Scientist: The target is a bacterial Activator of Hsp90 ATPase homologue 1/2-like C-terminal domain-containing protein.

Target sequence: MTTLFGSLTRVGSGFDLDFERILATDVDDLWNAVTDRDRLGRWMAPYTGDLVLGGTWHALGDDGGVWCSGTVTECEPPHRFVTTWHAVEESPTVLTVTVDAVPEGARLRLHHEGVQSIYYGPGWQTYLEQLDDLLGASPASVTDPTRAAGAGWDERYGQLQPEWEERFGALRD

Starting minibinder: MSEEELEQLERAKRAYIKFNPEVSKAKSVLDLTDEDLEAAVRSPAFHRVYPYFAELLYNYLRRR

The predicted pose of the binder on its target:
Amino acid sequence: MTTLFGSLTRVGSGFDLDFERILATDVDDLWNAVTDRDRLGRWMAPYTGDLVLGGTWHALGDDGGVWCSGTVTECEPPHRFVTTWHAVEESPTVLTVTVDAVPEGARLRLHHEGVQSIYYGPGWQTYLEQLDDLLGASPASVTDPTRAAGAGWDERYGQLQPEWEERFGALRD
Amino acid sequence: MSEEELEQLERAKRAYIKFNPEVSKAKSVLDLTDEDLEAAVRSPAFHRVYPYFAELLYNYLRRR
């Protein structure tokens, strides 16, 4: 059975998502991994633009097309940023990422508010599992032992999507 | 189906055609079958770019 480590709550006409990871690294390394374009390219996607306060950015797909853009509206290195998150063909949303020191390493908290699809859940979990691969998940972090070693994004998302649907699909009603 | 729901369905179909070059070469929005839409719903790569449209198509197909 799969282990989901995110939560999704109905808020008004949309949803808020929350995730937490504890990585076996320090705050500066985790901050760099979530804000540096080269690091983001290793676990999430290629980015262009500037991931600094007031900067605009674009996330690229495998074909070089933009699938998401945003503007960083708050940035307090090495602990916190807020960005708009505007996926193509959707309304803009807001993503908040915080990074803290904890005894077990560094803690990432991700809060994504106003999304219009529960499928952001399996999408973020798939990406965050790839971040775990890059930095090492702390033993204190929840992990899914049924995740196949070396599974690519498509295979892992496919495992997660029906589980997120089963757990959270009723919130659509 | 409401006018708004039909518009969103058409937007999702256009997104899938744009997403899949082989389909865009051979078909228009009017040519997409339910089997084509099932393929979109089963494509994790499509969900990665268009999570809202992927869910919208999933709901459309299960209510048919």
């Amino acid at each position: 059975m799969t282990t989901l480590f995110g939560s999704l709550t109905r808020v008004g006409s949309g949803f808020d998502l929350d995730f937490e990871r504890i990585l076996a690294t320090d705050v500066d390394d985790l901050w760099n991994a979530v804000t540096d374009r080269d690091r983001l390219g290793r676990w999430m996607a290629p980015y262009t633009g500037d991931l600094v306060l007031g900067g605009t950015w674009h996330a690229l797909g495998d074909d070089g097309g933009v699938w998401c853009s945003g503007t960083v509206t708050e940035c307090e290195p090495p602990h916190r940023f807020v960005t708009t998150w505007h996926a193509v063909e959707e309304s803009p949303t807001v993503l908040t990422v915080t990074v803290d020191a904890v005894p077990e390493g560094a803690r990432l908290r991700l809060h994504h508010e106003g999304v219009q699809s529960i499928y952001y859940g399996p999408g973020w979990q798939t990406y965050l599992e790839q971040l775990d691969d890059l930095l090492g998940a702390s033993p204190a972090s929840v992990t899914d032992p049924t995740r196949a070693a070396g599974a690519g994004w498509d295979e892992r998302y496919g495992q997660l999507q029906p589980e997120w649907e089963e757990r959270f699909g009723a919130l659509r009603d | 189906m409401s006018e708004e729901e039909l518009e969103q369905l058409e937007r999702a179909k256009r997104a899938y055609i744009k997403f899949n070059p082989e389909v865009s070469k051979a078909k228009s929005v009017l040519d997409l079958t339910d089997e084509d839409l099932e393929a979109a719903v089963r494509s994790p790569a499509f969900h990665r770019v268009y999570p809202y449209f992927a869910e919208l198509l999933y709901n459309y197909l299960r209510r048919r």

Nothing here is measured: the structures and all effects on binding are model predictions.

What does R62Y do to the binder?

Colleague: Predicted affinity is about unchanged. R62, in helix 5, pairs with the target's E165 but lies near the like-charged R172. Tyrosine gives up both, while binder R63 gains a salt bridge to target D173, so gains and losses may cancel. The starting sequence remains the working design.

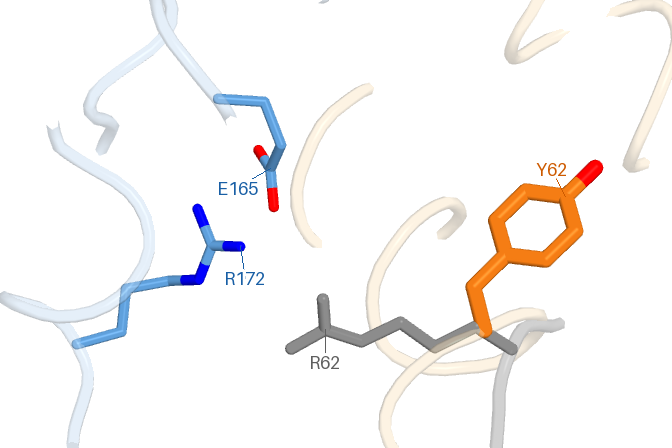
R62Y near target E165 and R172, with the old side chain gray, the new one orange and target residues blue. In every panel, a dashed line is a polar contact in that particular model; the description keeps to bonds found in a majority of the models.

Scientist: And A45V+Y52L+F53I?

Colleague: That mutant ranks far lower. In helix 5, Y52 lies against the target's E90 and Q116, and F53 against E89, while A45 only grazes D154. The mutant has no reliable docked structure. Losing the broad aromatic faces may matter, but the mutations aren't separated.

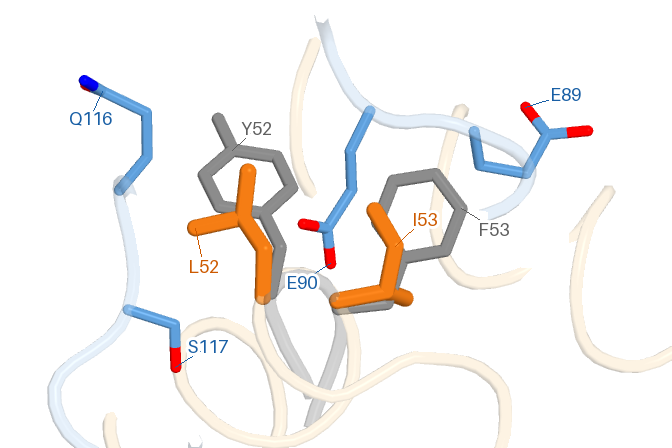
Y52L and F53I with target E89, E90, Q116 and S117.

Scientist: What about S24A+F53L+R62K?

Colleague: Predicted affinity decreases. Position 24 is off the interface, L53 still meets target E89, and K62 keeps the salt bridge to target E165. The contacts don't explain the drop.

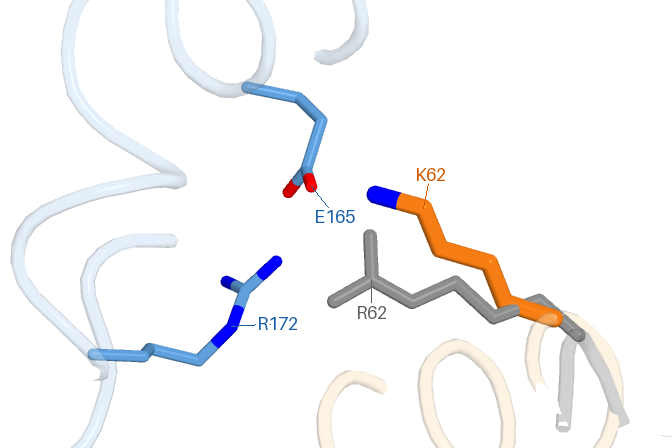
R62K beside target E165 and R172.

Scientist: And R62K alone?

Colleague: The predicted effect is roughly neutral, though here the lysine holds no lasting contact. The bridge to target E165 seems dispensable, which points to S24A, F53L or the combination in the previous mutant.

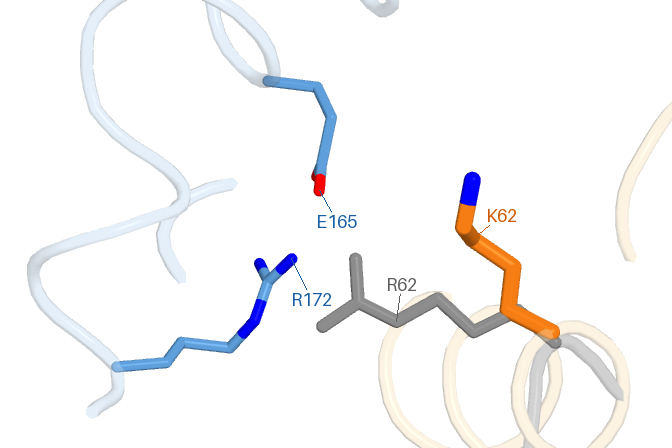
The single mutation R62K, with target E165 and R172.

Scientist: How does Y50I fare?

Colleague: It is predicted to diminish binding sharply. Y50, in the loop between helices 4 and 5, rests on the target's V88 and E89, and with isoleucine the model cannot place the binder with confidence. A shorter, branched side chain probably can't cover that surface as the ring does.

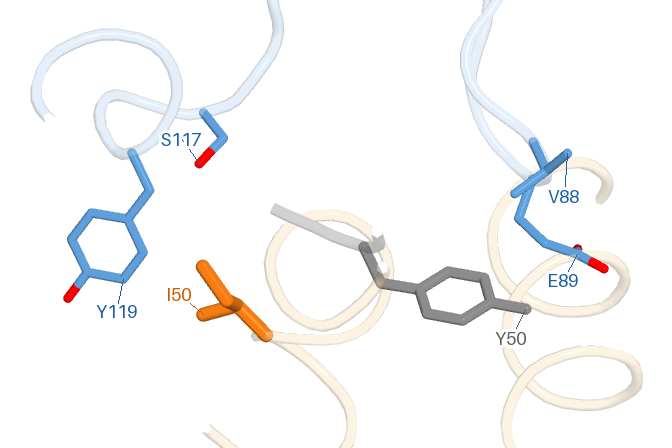
Y50I overlaid on the working design's pose, with target V88, E89, S117 and Y119.

Scientist: What happens with R48H+Y52A+Y58H?

Colleague: The modelled interface deteriorates badly. R48, in helix 4, hydrogen-bonds to the target's Y127 and M44 backbone and lies against W153. Histidine keeps Y127 and W153 and adds W67, but loses M44. A52 no longer reaches target Q116, and H58 only brushes E165, where tyrosine packed. All three side chains shrink, so the losses may add up.

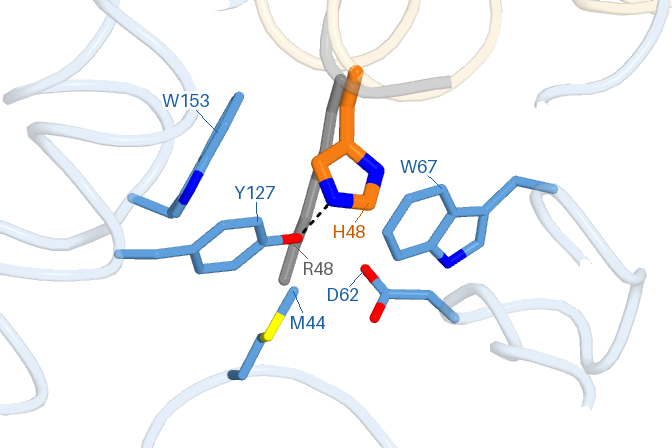
R48H among target M44, W67, Y127 and W153.

Scientist: And Y52K+F53H+Y58R?

Colleague: Predicted affinity decreases steeply, with no dependable pose. Positive charge might seem to suit the target's E89, E90 and E165, but the binder's aromatic rings pack against those residues, and that packing may be worth more.

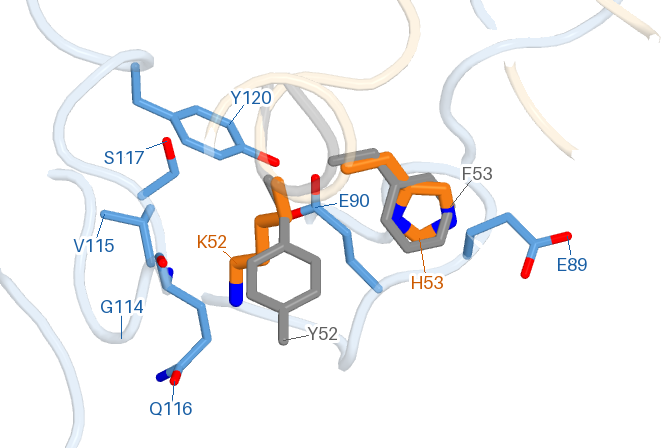
Y52K and F53H overlaid on the working design's pose, near target E89, E90 and Q116.

Scientist: What about F53L+Y58R?

Colleague: It ranks much lower. L53 still touches target E89, and R58 gains a salt bridge to E165 and a hydrogen bond to Y119. But R58 also sits near the target's positive R172, and binder R48 loses its hydrogen bonds to M44 and Y127. New contacts here may come at the expense of better ones elsewhere.

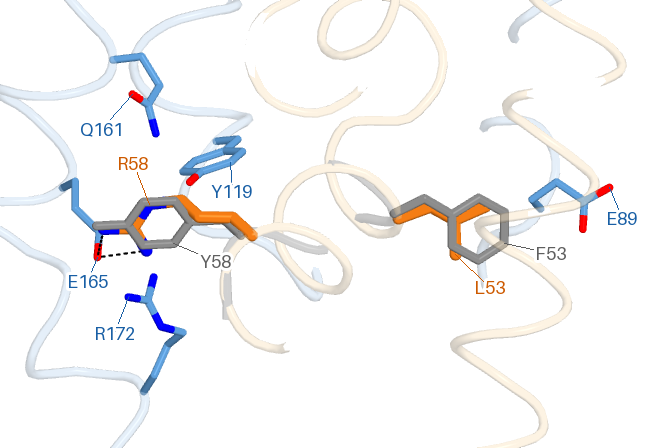
Y58R and F53L with target E89, Y119, E165 and R172.

Scientist: What does D36H do?

Colleague: Predicted affinity increases, and this becomes the working design. Neither residue at this helix 3 position contacts the target, so the effect is presumably indirect. Binder V41 and P44 gain backbone hydrogen bonds to target Q161 and W153, and A54 replaces P51 against Y119. Binder E55 and N59 lose hydrogen bonds to S117 and R172.

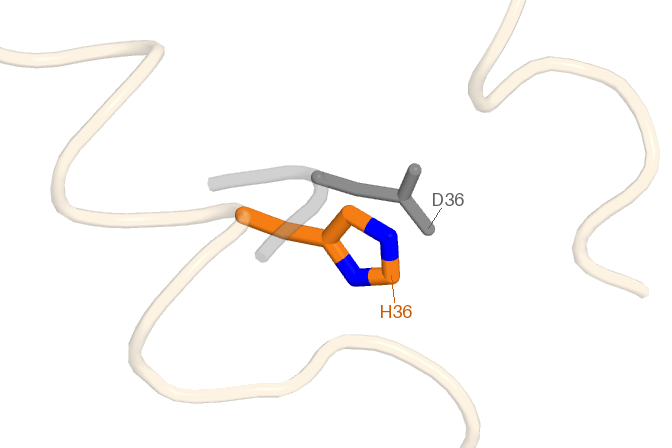
D36H, with no target residue close enough to draw.

Scientist: And A45M+A54E on top of that?

Colleague: The predicted effect is strongly negative, and the docking becomes uncertain. A45 skims the target's W153 and D154, while A54 sits against Y119. Glutamate may crowd that ring, or methionine may fit poorly beside the aspartate.

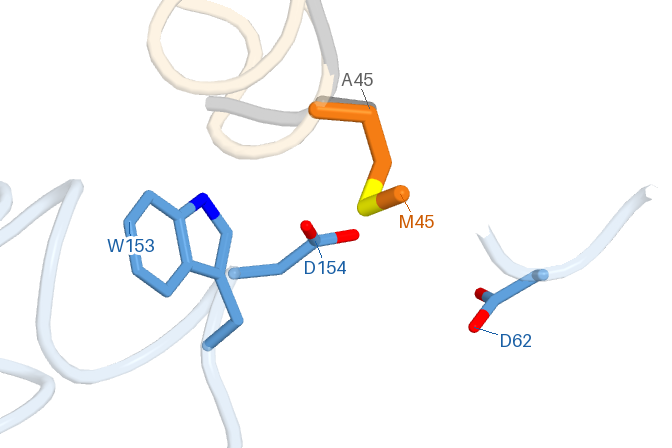
A45M overlaid on the working design's pose, near target D62, W153 and D154.

Scientist: How about R48F?

Colleague: Predicted affinity decreases greatly, and no trustworthy pose emerges. A ring might seem suited to the target's W153, but phenylalanine cannot donate arginine's hydrogen bonds to Y127 and the M44 backbone. This site appears to need polar reach as well as packing.

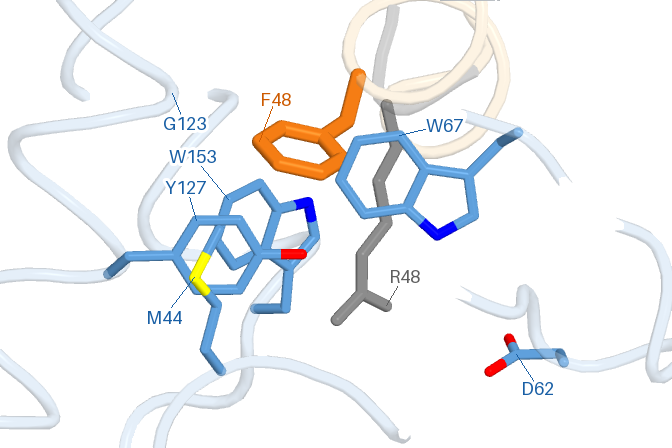
R48F among target M44, W67, Y127 and W153.

Scientist: What comes of A45G+E55L+R62K?

Colleague: The mutant ranks far lower and lacks a convincing pose. Binder E55 forms a salt bridge with target R172 and hydrogen-bonds to the I118 backbone, and leucine can do neither. Glycine may also loosen helix 4. R62K alone was neutral earlier, making it the least likely cause.

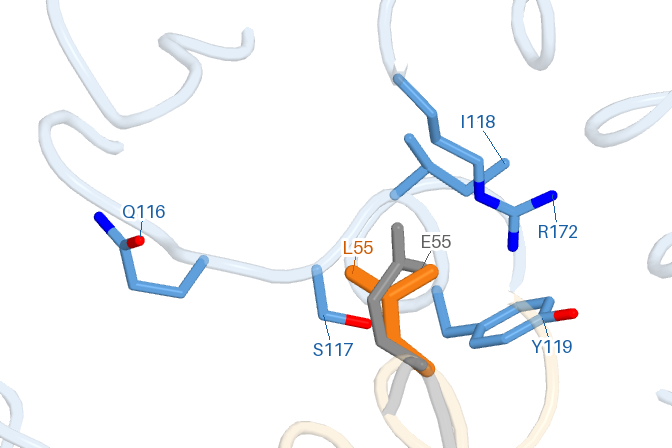
E55L overlaid on the working design's pose, with target S117, I118, Y119 and R172.

Scientist: And P44L+H47I+V49L?

Colleague: The modelled interface deteriorates severely, leaving the binder's position unresolved. These are all helix 4 contacts: P44 fits against the target's D154 and Y157, H47 hydrogen-bonds to Y157, and V49 touches W67. Isoleucine cannot make that bond, and the leucines may fit poorly.

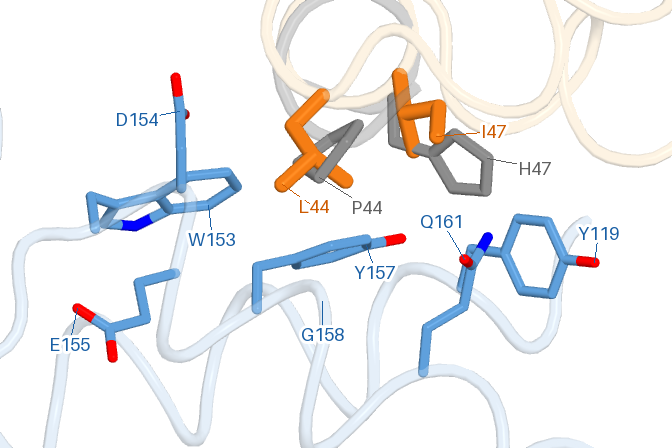
P44L and H47I near target W153, D154, Y157 and Q161.

Scientist: What about A26Y+A45K+H47N?

Colleague: It is predicted to boost binding, and all three mutations enter the working design. K45 packs against target D154 and forms a salt bridge, where alanine hardly reached. N47 keeps the hydrogen bond to Y157 but lets go of Y119 and Q161, which binder V41, P51 and R42 now engage. Y26, in a loop, makes no contact. The new charge pair is a plausible contributor, though it isn't isolated.

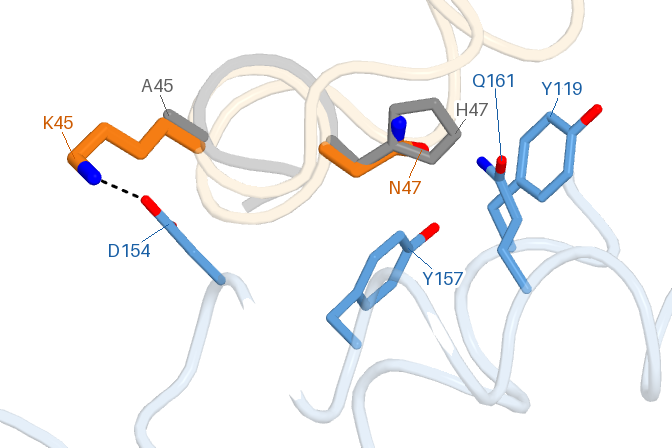
H47N and A45K with target Y119, D154, Y157 and Q161.

Scientist: How does R48H+Y50D+E55D do?

Colleague: The predicted effect is heavily negative, with no settled pose. Binder position 48 loses reach, D50 replaces a ring with negative charge beside target E89, and D55 may be too short to span the target's I118 backbone and R172.

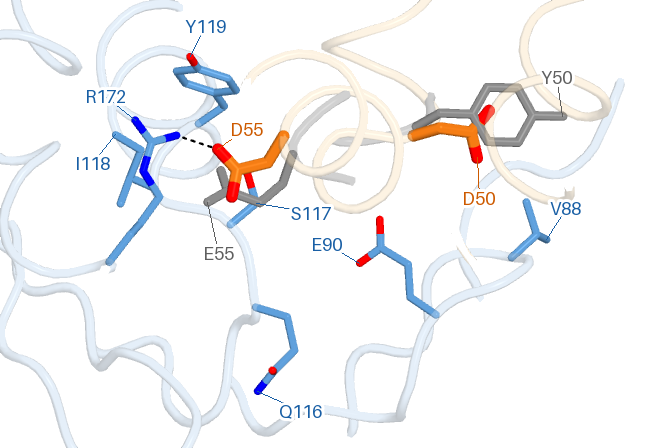
E55D and Y50D near target V88, E90, I118 and R172.

Scientist: And F19Y+V49I?

Colleague: The modelled interface improves, so both join the working design. I49 rests on target W67 as valine did, and its extra carbon may fill the space better. Position 19, in helix 1, stays off the interface. The contacts don't reveal which mutation helps.

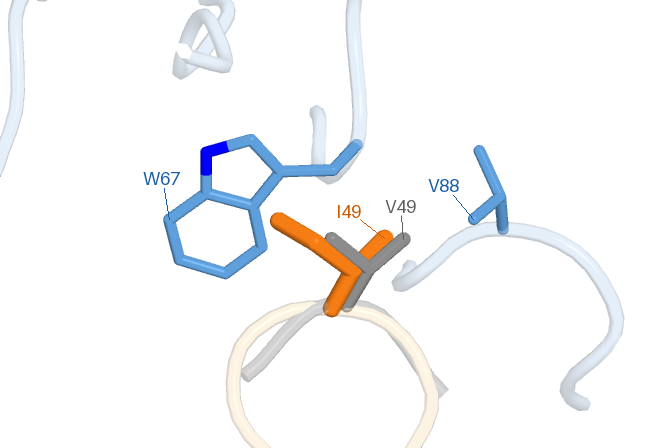
V49I beside target W67 and V88.

Scientist: What does N47R+I49K do?

Colleague: It is predicted to diminish binding drastically, and the model finds no clear placement. Arginine may be too long for the spot where N47 bonds to target Y157, and lysine puts a charge where nonpolar I49 meets W67.

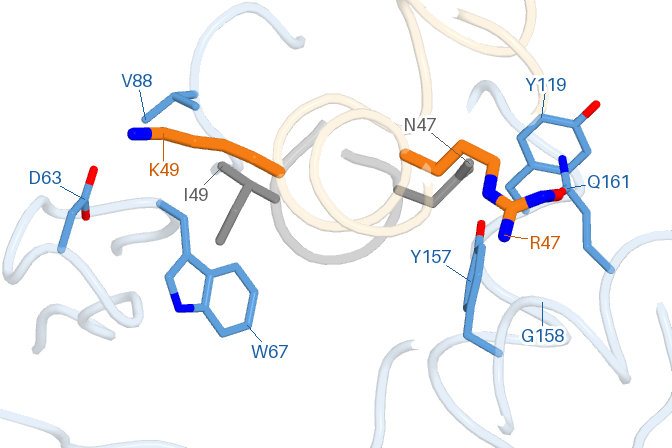
N47R and I49K with target W67, V88, Y119 and Y157.

Scientist: And Y52F+E55V?

Colleague: That ranks far lower, without a credible pose. F52 keeps the ring that meets target E90 and Q116, dropping only the hydroxyl. Valine cannot form E55's bonds to the target's S117, I118 and R172. That looks the larger loss, though neither mutation appears alone.

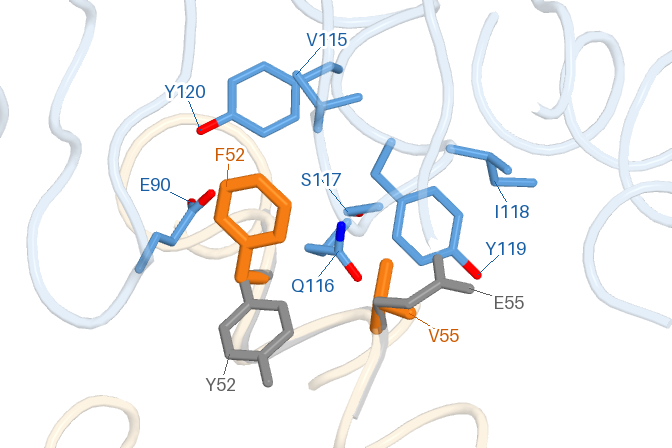
E55V and Y52F overlaid on the working design's pose, with target E90, Q116, S117 and I118.

Scientist: Which design is best overall?

Colleague: The one carrying F19Y+A26Y+D36H+A45K+H47N+V49I. It ranks far higher than the start, and its interface is predicted with confidence.

Final sequence: MSEEELEQLERAKRAYIKYNPEVSKYKSVLDLTDEHLEAAVRSPKFNRIYPYFAELLYNYLRRR

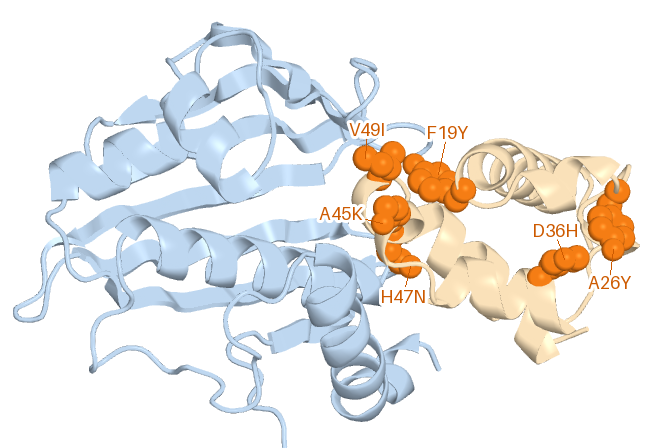
The final complex, with the target pale blue, the binder pale orange and the mutated side chains as orange spheres.

Scientist: So what does this target want from a binder?

Colleague: The predictions favor an interface built on helices 4 and 5 and their connecting loop. Single mutations make the clearest case for binder R48, which hydrogen-bonds to target M44 and Y127, and for Y50, whose ring covers V88 and E89.

Combined mutations give less certain support for the rest. They favor proline at binder position 44, lysine at 45 facing target D154, a compact hydrogen-bonding residue at 47 for Y157, and a branched hydrophobe at 49 for W67. In helix 5, they favor aromatics at 52, 53 and 58, alanine at 54 against target Y119, and glutamate at 55 for the I118 backbone and R172. Binder position 62 is tolerant, and changes away from the interface can matter too.

The predictions argue against replacing the hydrogen-bonding residues with hydrophobic ones, shortening the anchoring side chains, or trading aromatic packing for charge just because an acidic target residue is nearby.